Substitutions in a minibinder against a bacterial ArsR-type protein

The target was a bacterial HTH ArsR-type domain-containing protein.

Target sequence: MPHDDDAVWRALANPLRRAILDVLRTGPRTTGELVEALETSRHVVMQHLGVLREADLVLVEPRGRKRVNHLNPVPIQQIHQRWVAHYEENWAAALVGLKHAVEGAGQEDEDVG

Starting binder sequence: SKEIKKIEKEVKKRFKEIDKDLKKLLKKAKNPELKKSIKRKIKIHKRNSKLFLKYLKKADKVSPKKLKAIVNRLMEFLEIELFILEILIAHE

Predicted complex (target, then binder):
């Protein structure tokens, strides 16, 4: 399988895309229904749905003349097994980043002298 | 320094909210492996949030812009993690 983890994480790294998926958790919706629920432009919703479809997080079902968007949880289920390691790594990056920022600021003051 | 104290207060509040949310999700989860994963995340959260707050108290000379960037990146990561858990539980 290709690097689906990276695509899923990138797709989830936007609050509006998470909001779209939150609406879809309660049931499938047409694009128009998503536009109404999210109070944003149709163009913006369509762009984000494109990203979500590319990540396989949204599947489209034809229903007569309508096209209905469904949440697909499978890519999220597939990344679950590496999830604790990702959690630890991201926390470690944040702690190291903050520690270095604190130490760098103090060191800059000493060098001025 | 006044800006940094505001950031510290908001981070502490958000860490408490996240701990509460993780505990709520633990109660909702049915799958034993998912429960085990959430329990481990709660332990990691408690330890690392305390350590993060300790360094944050020492950040009086860090630029507020740089500090906000570090905090915002961490908070978005934590929001994504909570969202993933919600999806996993909803589709048990």
């Amino acid at each position: 399988m290709p690097h689906d983890d990276d695509a899923v994480w990138r797709a989830l790294a936007n609050p509006l895309r998470r909001a779209i998926l939150d609406v879809l958790r309660t049931g499938p919706r047409t694009t128009g229904e998503l536009v109404e629920a999210l109070e944003t432009s149709r163009h913006v919703v369509m762009q984000h749905l494109g990203v979500l479809r590319e990540a396989d997080l949204v599947l489209v079902e034809p229903r007569g003349r309508k096209r209905v968007n469904h949440l697909n949880p499978v890519p999220i289920q597939q990344i679950h097994q590496r999830w604790v390691a990702h959690y630890e790594e991201n926390w470690a990056a944040a702690l190291v980043g903050l520690k270095h920022a604190v130490e760098g600021a103090g060191q800059e003051d000493e060098d001025v002298g | 320094s006044k800006e940094i104290k505001k950031i510290e207060k908001e981070v502490k509040k958000r860490f408490k909210e996240i701990d509460k949310d993780l505990k709520k999700l633990l109660k909702k989860a049915k799958n034993p492996e998912l429960k085990k994963s959430i329990k481990r995340k709660i332990k990691i959260h408690k330890r690392n949030s305390k350590l993060f707050l300790k360094y944050l108290k020492k950040a009086d000379k860090v630029s507020p812009k740089k500090l906000k960037a570090i905090v915002n990146r961490l908070m978005e990561f934590l929001e994504i993690e909570l969202f993933i858990l919600e999806i996993l539980i909803a589709h048990e």

All structures and binding effects described here were computed, and none was measured.

The first variant, L74I, changed a leucine in binder helix 3 that lay against target Trp91 and Ala94. Predicted affinity was about the same, so the starting design remained the template, the best design so far. Isoleucine touched both residues, suggesting that either aliphatic shape fitted.

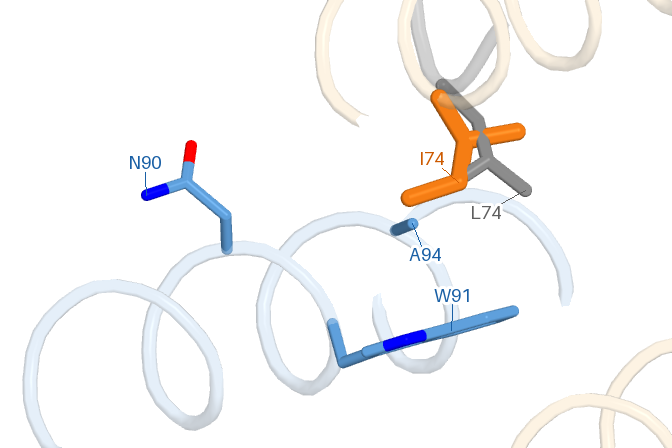
L74I beside target Asn90, Trp91 and Ala94, with the old side chain gray, the new one orange and target residues blue. Only one of the repeated predictions is pictured each time, with dashes for its possible hydrogen bonds; the description keeps to bonds found in a majority of the models.

In K58F+L78W+H91V, binder Lys58 in helix 2 had grazed target Val102, while in helix 3 Leu78 had touched target Tyr87 and Trp91, and His91 target Leu71 and Pro73. The result was a large predicted loss. The new tryptophan lost target Trp91 and the valine lost Leu71. Poorer packing was a plausible cause, though no single substitution could be blamed.

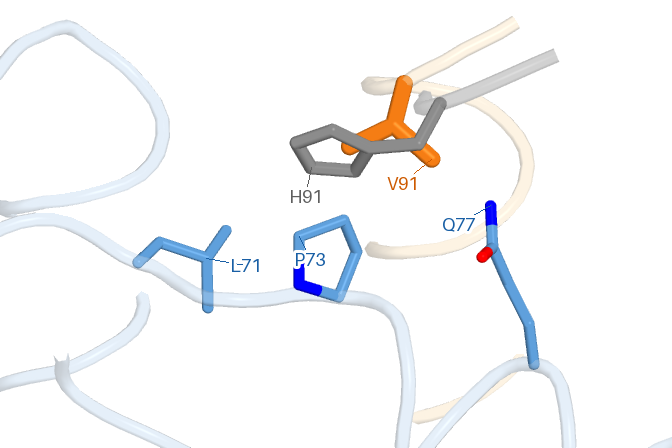
H91V near target Leu71, Pro73 and Gln77.

Y55F removed the hydroxyl from a helix 2 tyrosine resting on target Leu98 and Lys99. It was computed to be neutral and was not kept. Phenylalanine held both contacts, so the ring probably mattered more than the hydroxyl.

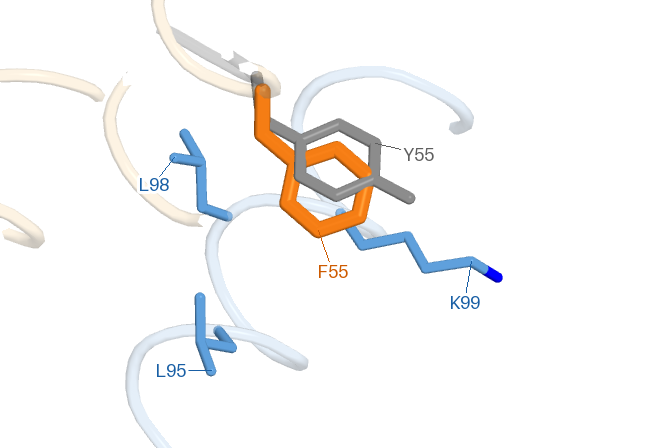
Y55F near target Leu95, Leu98 and Lys99.

N48F+A59L+F83E altered binder Asn48 in helix 2, against target Trp91 and Leu95; loop residue Ala59, close to target Val102; and Phe83 in helix 3, against target Leu12, Arg18, Leu21 and Asp22. The variant was predicted to bind worse. The first two positions gained packing, but the glutamate lost target Leu12 and Leu21 and brought like charge near Asp22. Those costs may have outweighed its salt bridge to target Arg25.

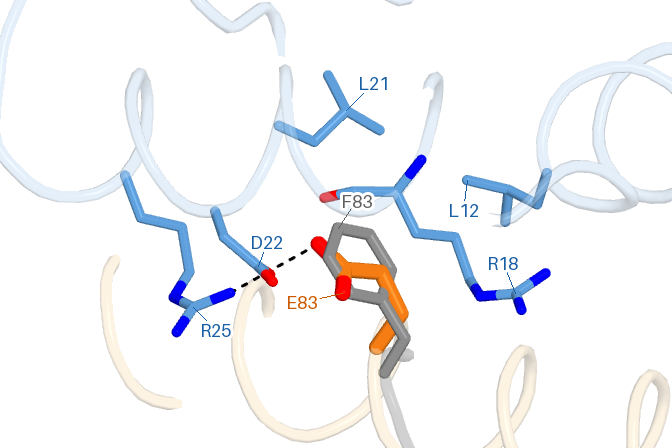
F83E among target Leu12, Arg18, Leu21, Asp22 and Arg25.

Next came L51F+F77M+I87A. Binder Leu51 in helix 2 had contacted target Leu95; in helix 3, Phe77 had met target Tyr87 and Asn90, and Ile87 target Arg25 and Ile76. Predicted affinity was lower. Although methionine added target Trp91, the new phenylalanine only brushed Leu95 and alanine no longer reached Arg25, so thinner packing may have been responsible.

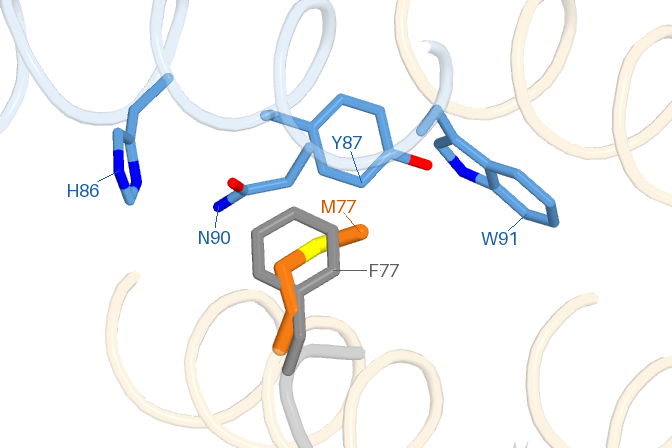
F77M near target His86, Tyr87, Asn90 and Trp91.

F52M replaced a helix 2 ring nestled among target Trp91, Ala94, Leu95 and Leu98. Predicted binding hardly moved, and the template stood. Methionine retained only the leucines, which suggested that a flexible hydrophobic side chain was enough here.

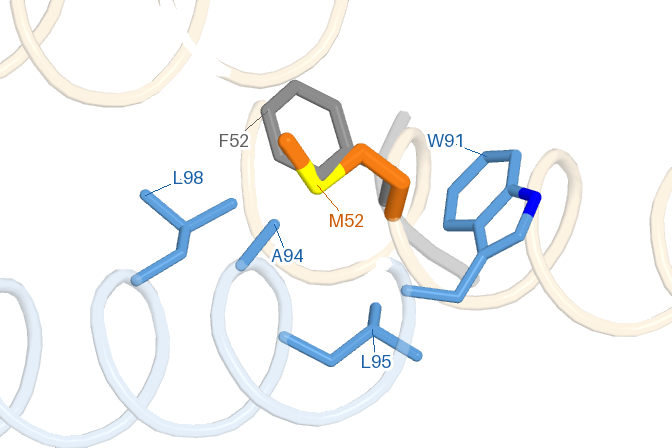
F52M among target Trp91, Ala94, Leu95 and Leu98.

A59S added a hydroxyl to the loop alanine that skimmed target Val102. There was no clear predicted gain or loss. Serine stayed just as peripheral, which probably explained the indifference.

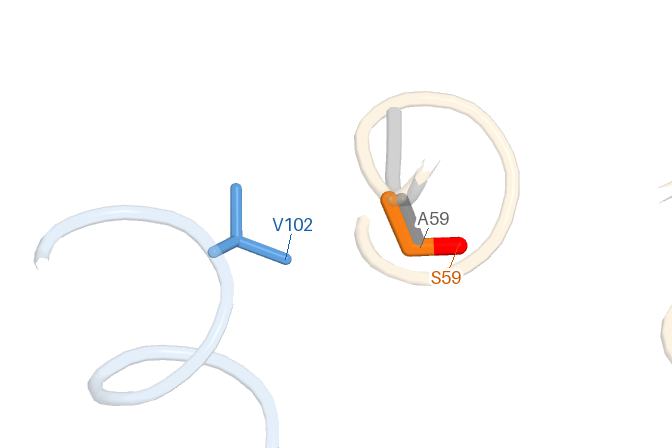
A59S beside target Val102.

K41R exchanged a helix 2 lysine lying along target Trp83 and Tyr87. The variant was predicted to bind about as well as the template. Arginine preserved the charge and the contact with target Tyr87, trading Trp83 for Val84 in an apparently even exchange.

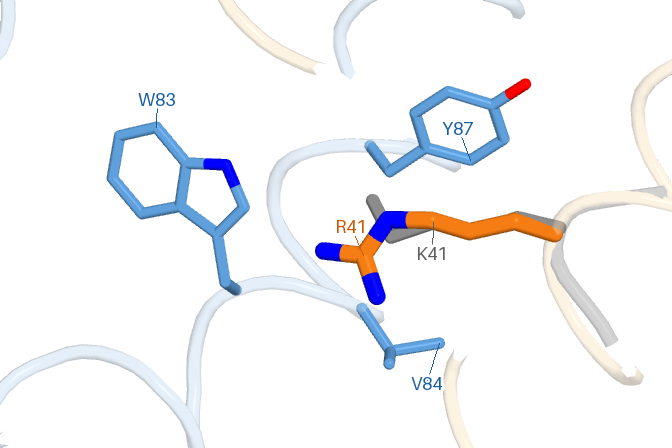
K41R near target Trp83, Val84 and Tyr87.

K41E reversed the charge of that same lysine beside target Trp83 and Tyr87. This too was computed to be neutral, and lysine stayed. Glutamate touched both rings and hydrogen-bonded to target Trp83, but neither the bond nor the sign of the charge seemed decisive.

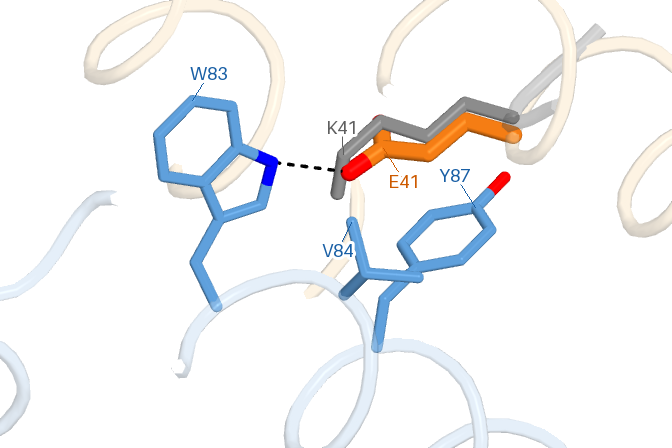
K41E near target Trp83, Val84 and Tyr87.

F52N+L78I+H91L changed binder Phe52, on the target patch from Trp91 to Leu98; binder Leu78, on target Tyr87 and Trp91; and binder His91, on target Leu71 and Pro73. The combination was computed to be unfavorable. The new residues kept only target Leu98, Trp91 and Pro73, respectively. Polar asparagine probably suited the hydrophobic patch less than methionine had, although all three positions lost packing.

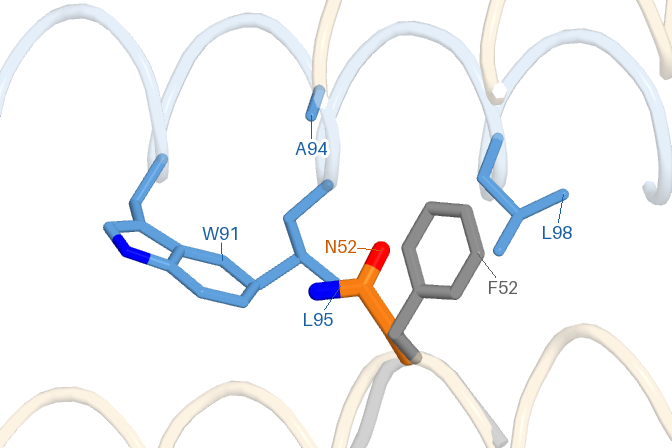
F52N among target Trp91, Ala94, Leu95 and Leu98.

E81T shortened a helix 3 glutamate that sat among target Trp9, Trp83 and Tyr87 and hydrogen-bonded to Trp83. It gave a predicted gain and became the template. Threonine touched target Trp83 and Tyr87 without that bond, and a backbone hydrogen bond appeared between binder Lys41 and target Tyr87. Stripping water from a carboxylate is costly, so a small neutral residue probably suited these aromatic surroundings better.

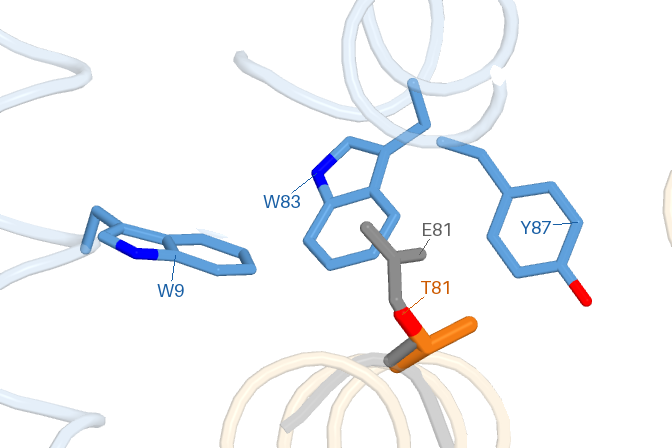
E81T among target Trp9, Trp83 and Tyr87.

On the E81T template, L88W enlarged a helix 3 leucine in contact with target Ile76, Gln77 and His80. Predicted affinity fell. Tryptophan kept target Gln77 and His80 but lost Ile76, perhaps because the broad ring could not settle where leucine had.

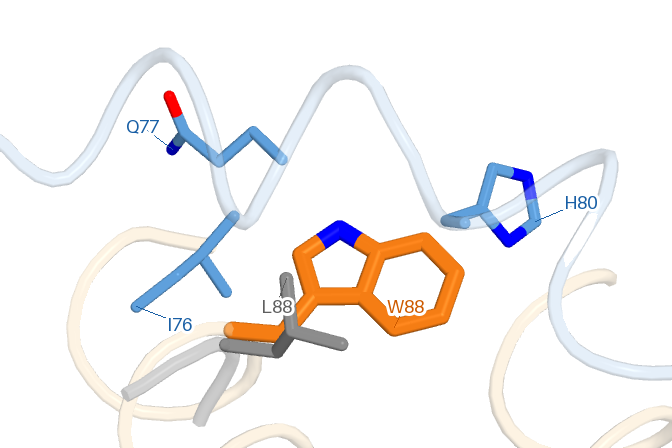
L88W near target Ile76, Gln77 and His80.

S63P replaced a binder loop serine with no lasting target contact. Predicted affinity was essentially unchanged, and serine was retained. Proline also stayed clear of the target, and the loop seemed to tolerate its rigidity.

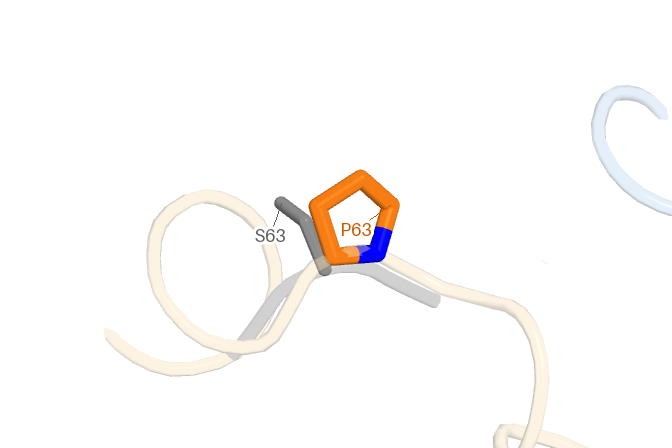
S63P, with no target residue close enough to be drawn.

K41I returned to binder Lys41, which touched target Trp83 and Tyr87 and now had the backbone hydrogen bond to the latter. The variant was predicted to bind similarly and was not adopted. Isoleucine contacted target Trp83, Val84 and Tyr87. With basic, acidic and hydrophobic residues all accepted, the position appeared permissive.

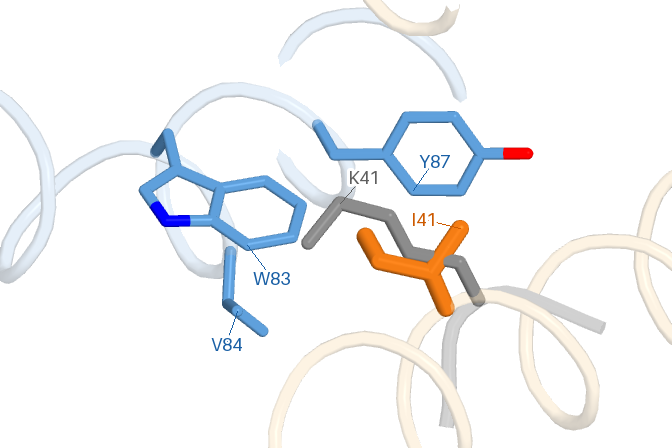
K41I near target Trp83, Val84 and Tyr87.

In R40K+L51I+L78A, binder Arg40 in helix 2 had touched target Val84 and formed a salt bridge with Glu88, while binder Leu51 and Leu78 had covered target Leu95 and Trp91, respectively. A predicted loss followed. Isoleucine held its contact, but lysine lacked the salt bridge and alanine fell short of the target. Either deficit could have contributed.

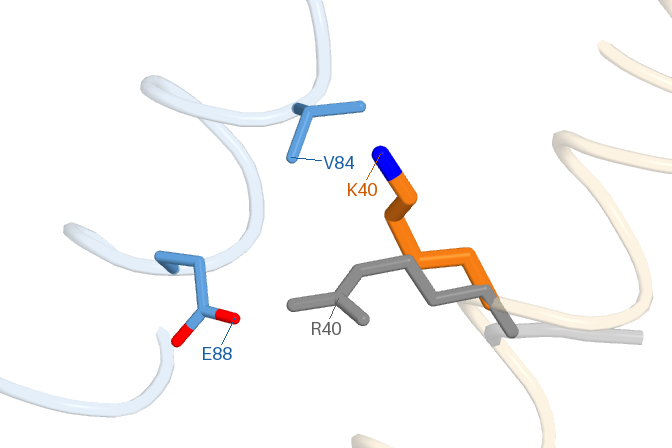
R40K beside target Val84 and Glu88.

R40W+L74A+L88F replaced binder Arg40, at target Val84 and Glu88; binder Leu74, at target Trp91 and Ala94; and binder Leu88, at target Ile76, Gln77 and His80. It was predicted to bind worse. Phenylalanine preserved its predecessor's contacts, but tryptophan met target Glu88 with a hydrogen bond in place of the salt bridge, and alanine lost target Trp91. The missing charge pair and reduced packing were both plausible causes.

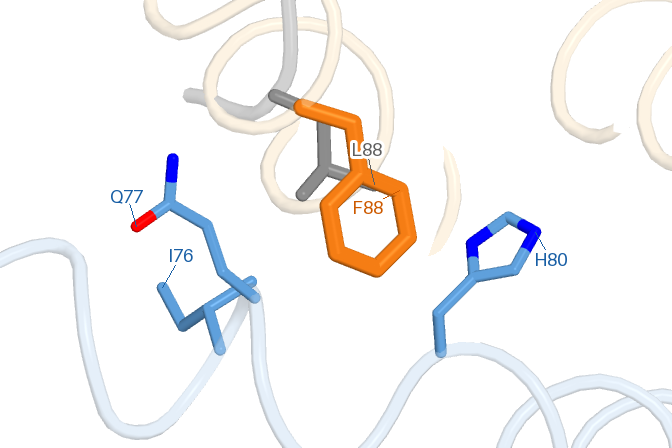
L88F near target Ile76, Gln77 and His80.

H45D+N48G+E79D involved both helices. In helix 2, binder His45 had lightly touched target Tyr87 and Trp91, and Asn48 had rested on target Trp91 and Leu95; in helix 3, Glu79 had just reached target Arg18. Predicted affinity was higher, and all three substitutions joined E81T in the template. Binder Asp45 hydrogen-bonded to target Tyr87 and Trp91 and lay against the latter, whereas binder Gly48 and Asp79 made only glancing contacts. A carboxylate can accept bonds from a tyrosine hydroxyl and an indole NH, and glycine may have made room, but the individual effects were not separated.

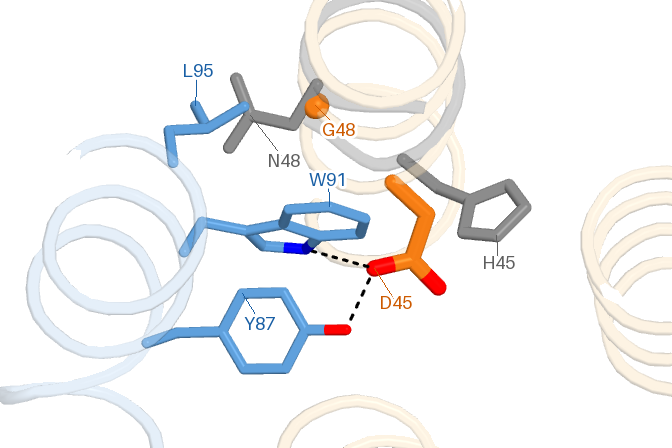
H45D+N48G near target Tyr87, Trp91 and Leu95.

F52Y added a hydroxyl to binder Phe52, which in this template touched target Ala94, Leu95 and Leu98. The computed effect was negligible, so phenylalanine stayed. Tyrosine also reached target Trp91, but as with methionine, contact between this position and that ring seemed to matter little.

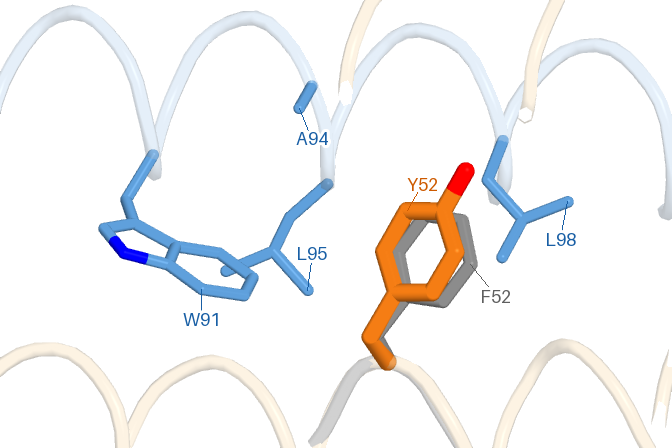
F52Y among target Trp91, Ala94, Leu95 and Leu98.

The best design overall carried H45D+N48G+E79D+E81T. It was predicted to bind far better than the starting design, and its interface was modelled with confidence.

Final binder sequence: SKEIKKIEKEVKKRFKEIDKDLKKLLKKAKNPELKKSIKRKIKIDKRGSKLFLKYLKKADKVSPKKLKAIVNRLMEFLDITLFILEILIAHE

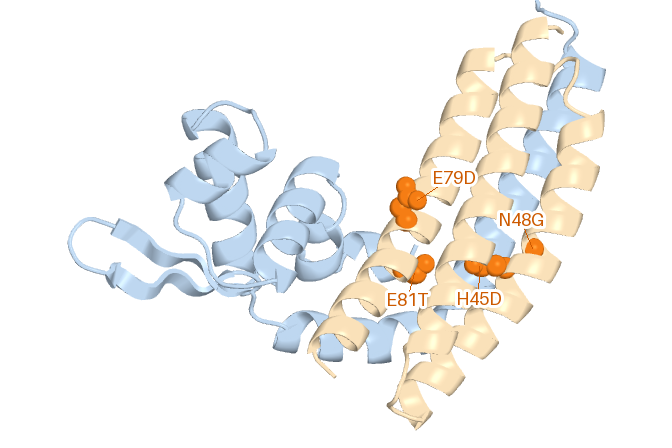
The whole final complex, with the target pale blue, the binder pale orange and side chains that differ from the start as orange spheres.

Taken together, the predictions favored hydrophobic cover from binder helices 2 and 3. Binder Leu51, Phe52, Tyr55, Leu74 and Leu78 covered the target helix from Trp91 to Lys99, with methionine or tyrosine tolerated at 52, phenylalanine at 55 and isoleucine at 74. Binder Phe83 covered target Leu12 and Leu21, while binder Ile87, Leu88 and His91 met the target from Leu71 to His80. Around the target's aromatic rings, the predictions favored small, neutral threonine at binder position 81 and, as a set, a hydrogen-bonding aspartate at 45 with glycine at 48 and aspartate at 79. They disfavored tryptophan at binder position 88. Less certainly, because the evidence came from combined substitutions, they favored keeping binder Arg40 paired with target Glu88, retaining binder Leu78 and His91, and avoiding asparagine at 52, glutamate at 83 and alanine at 74 or 87.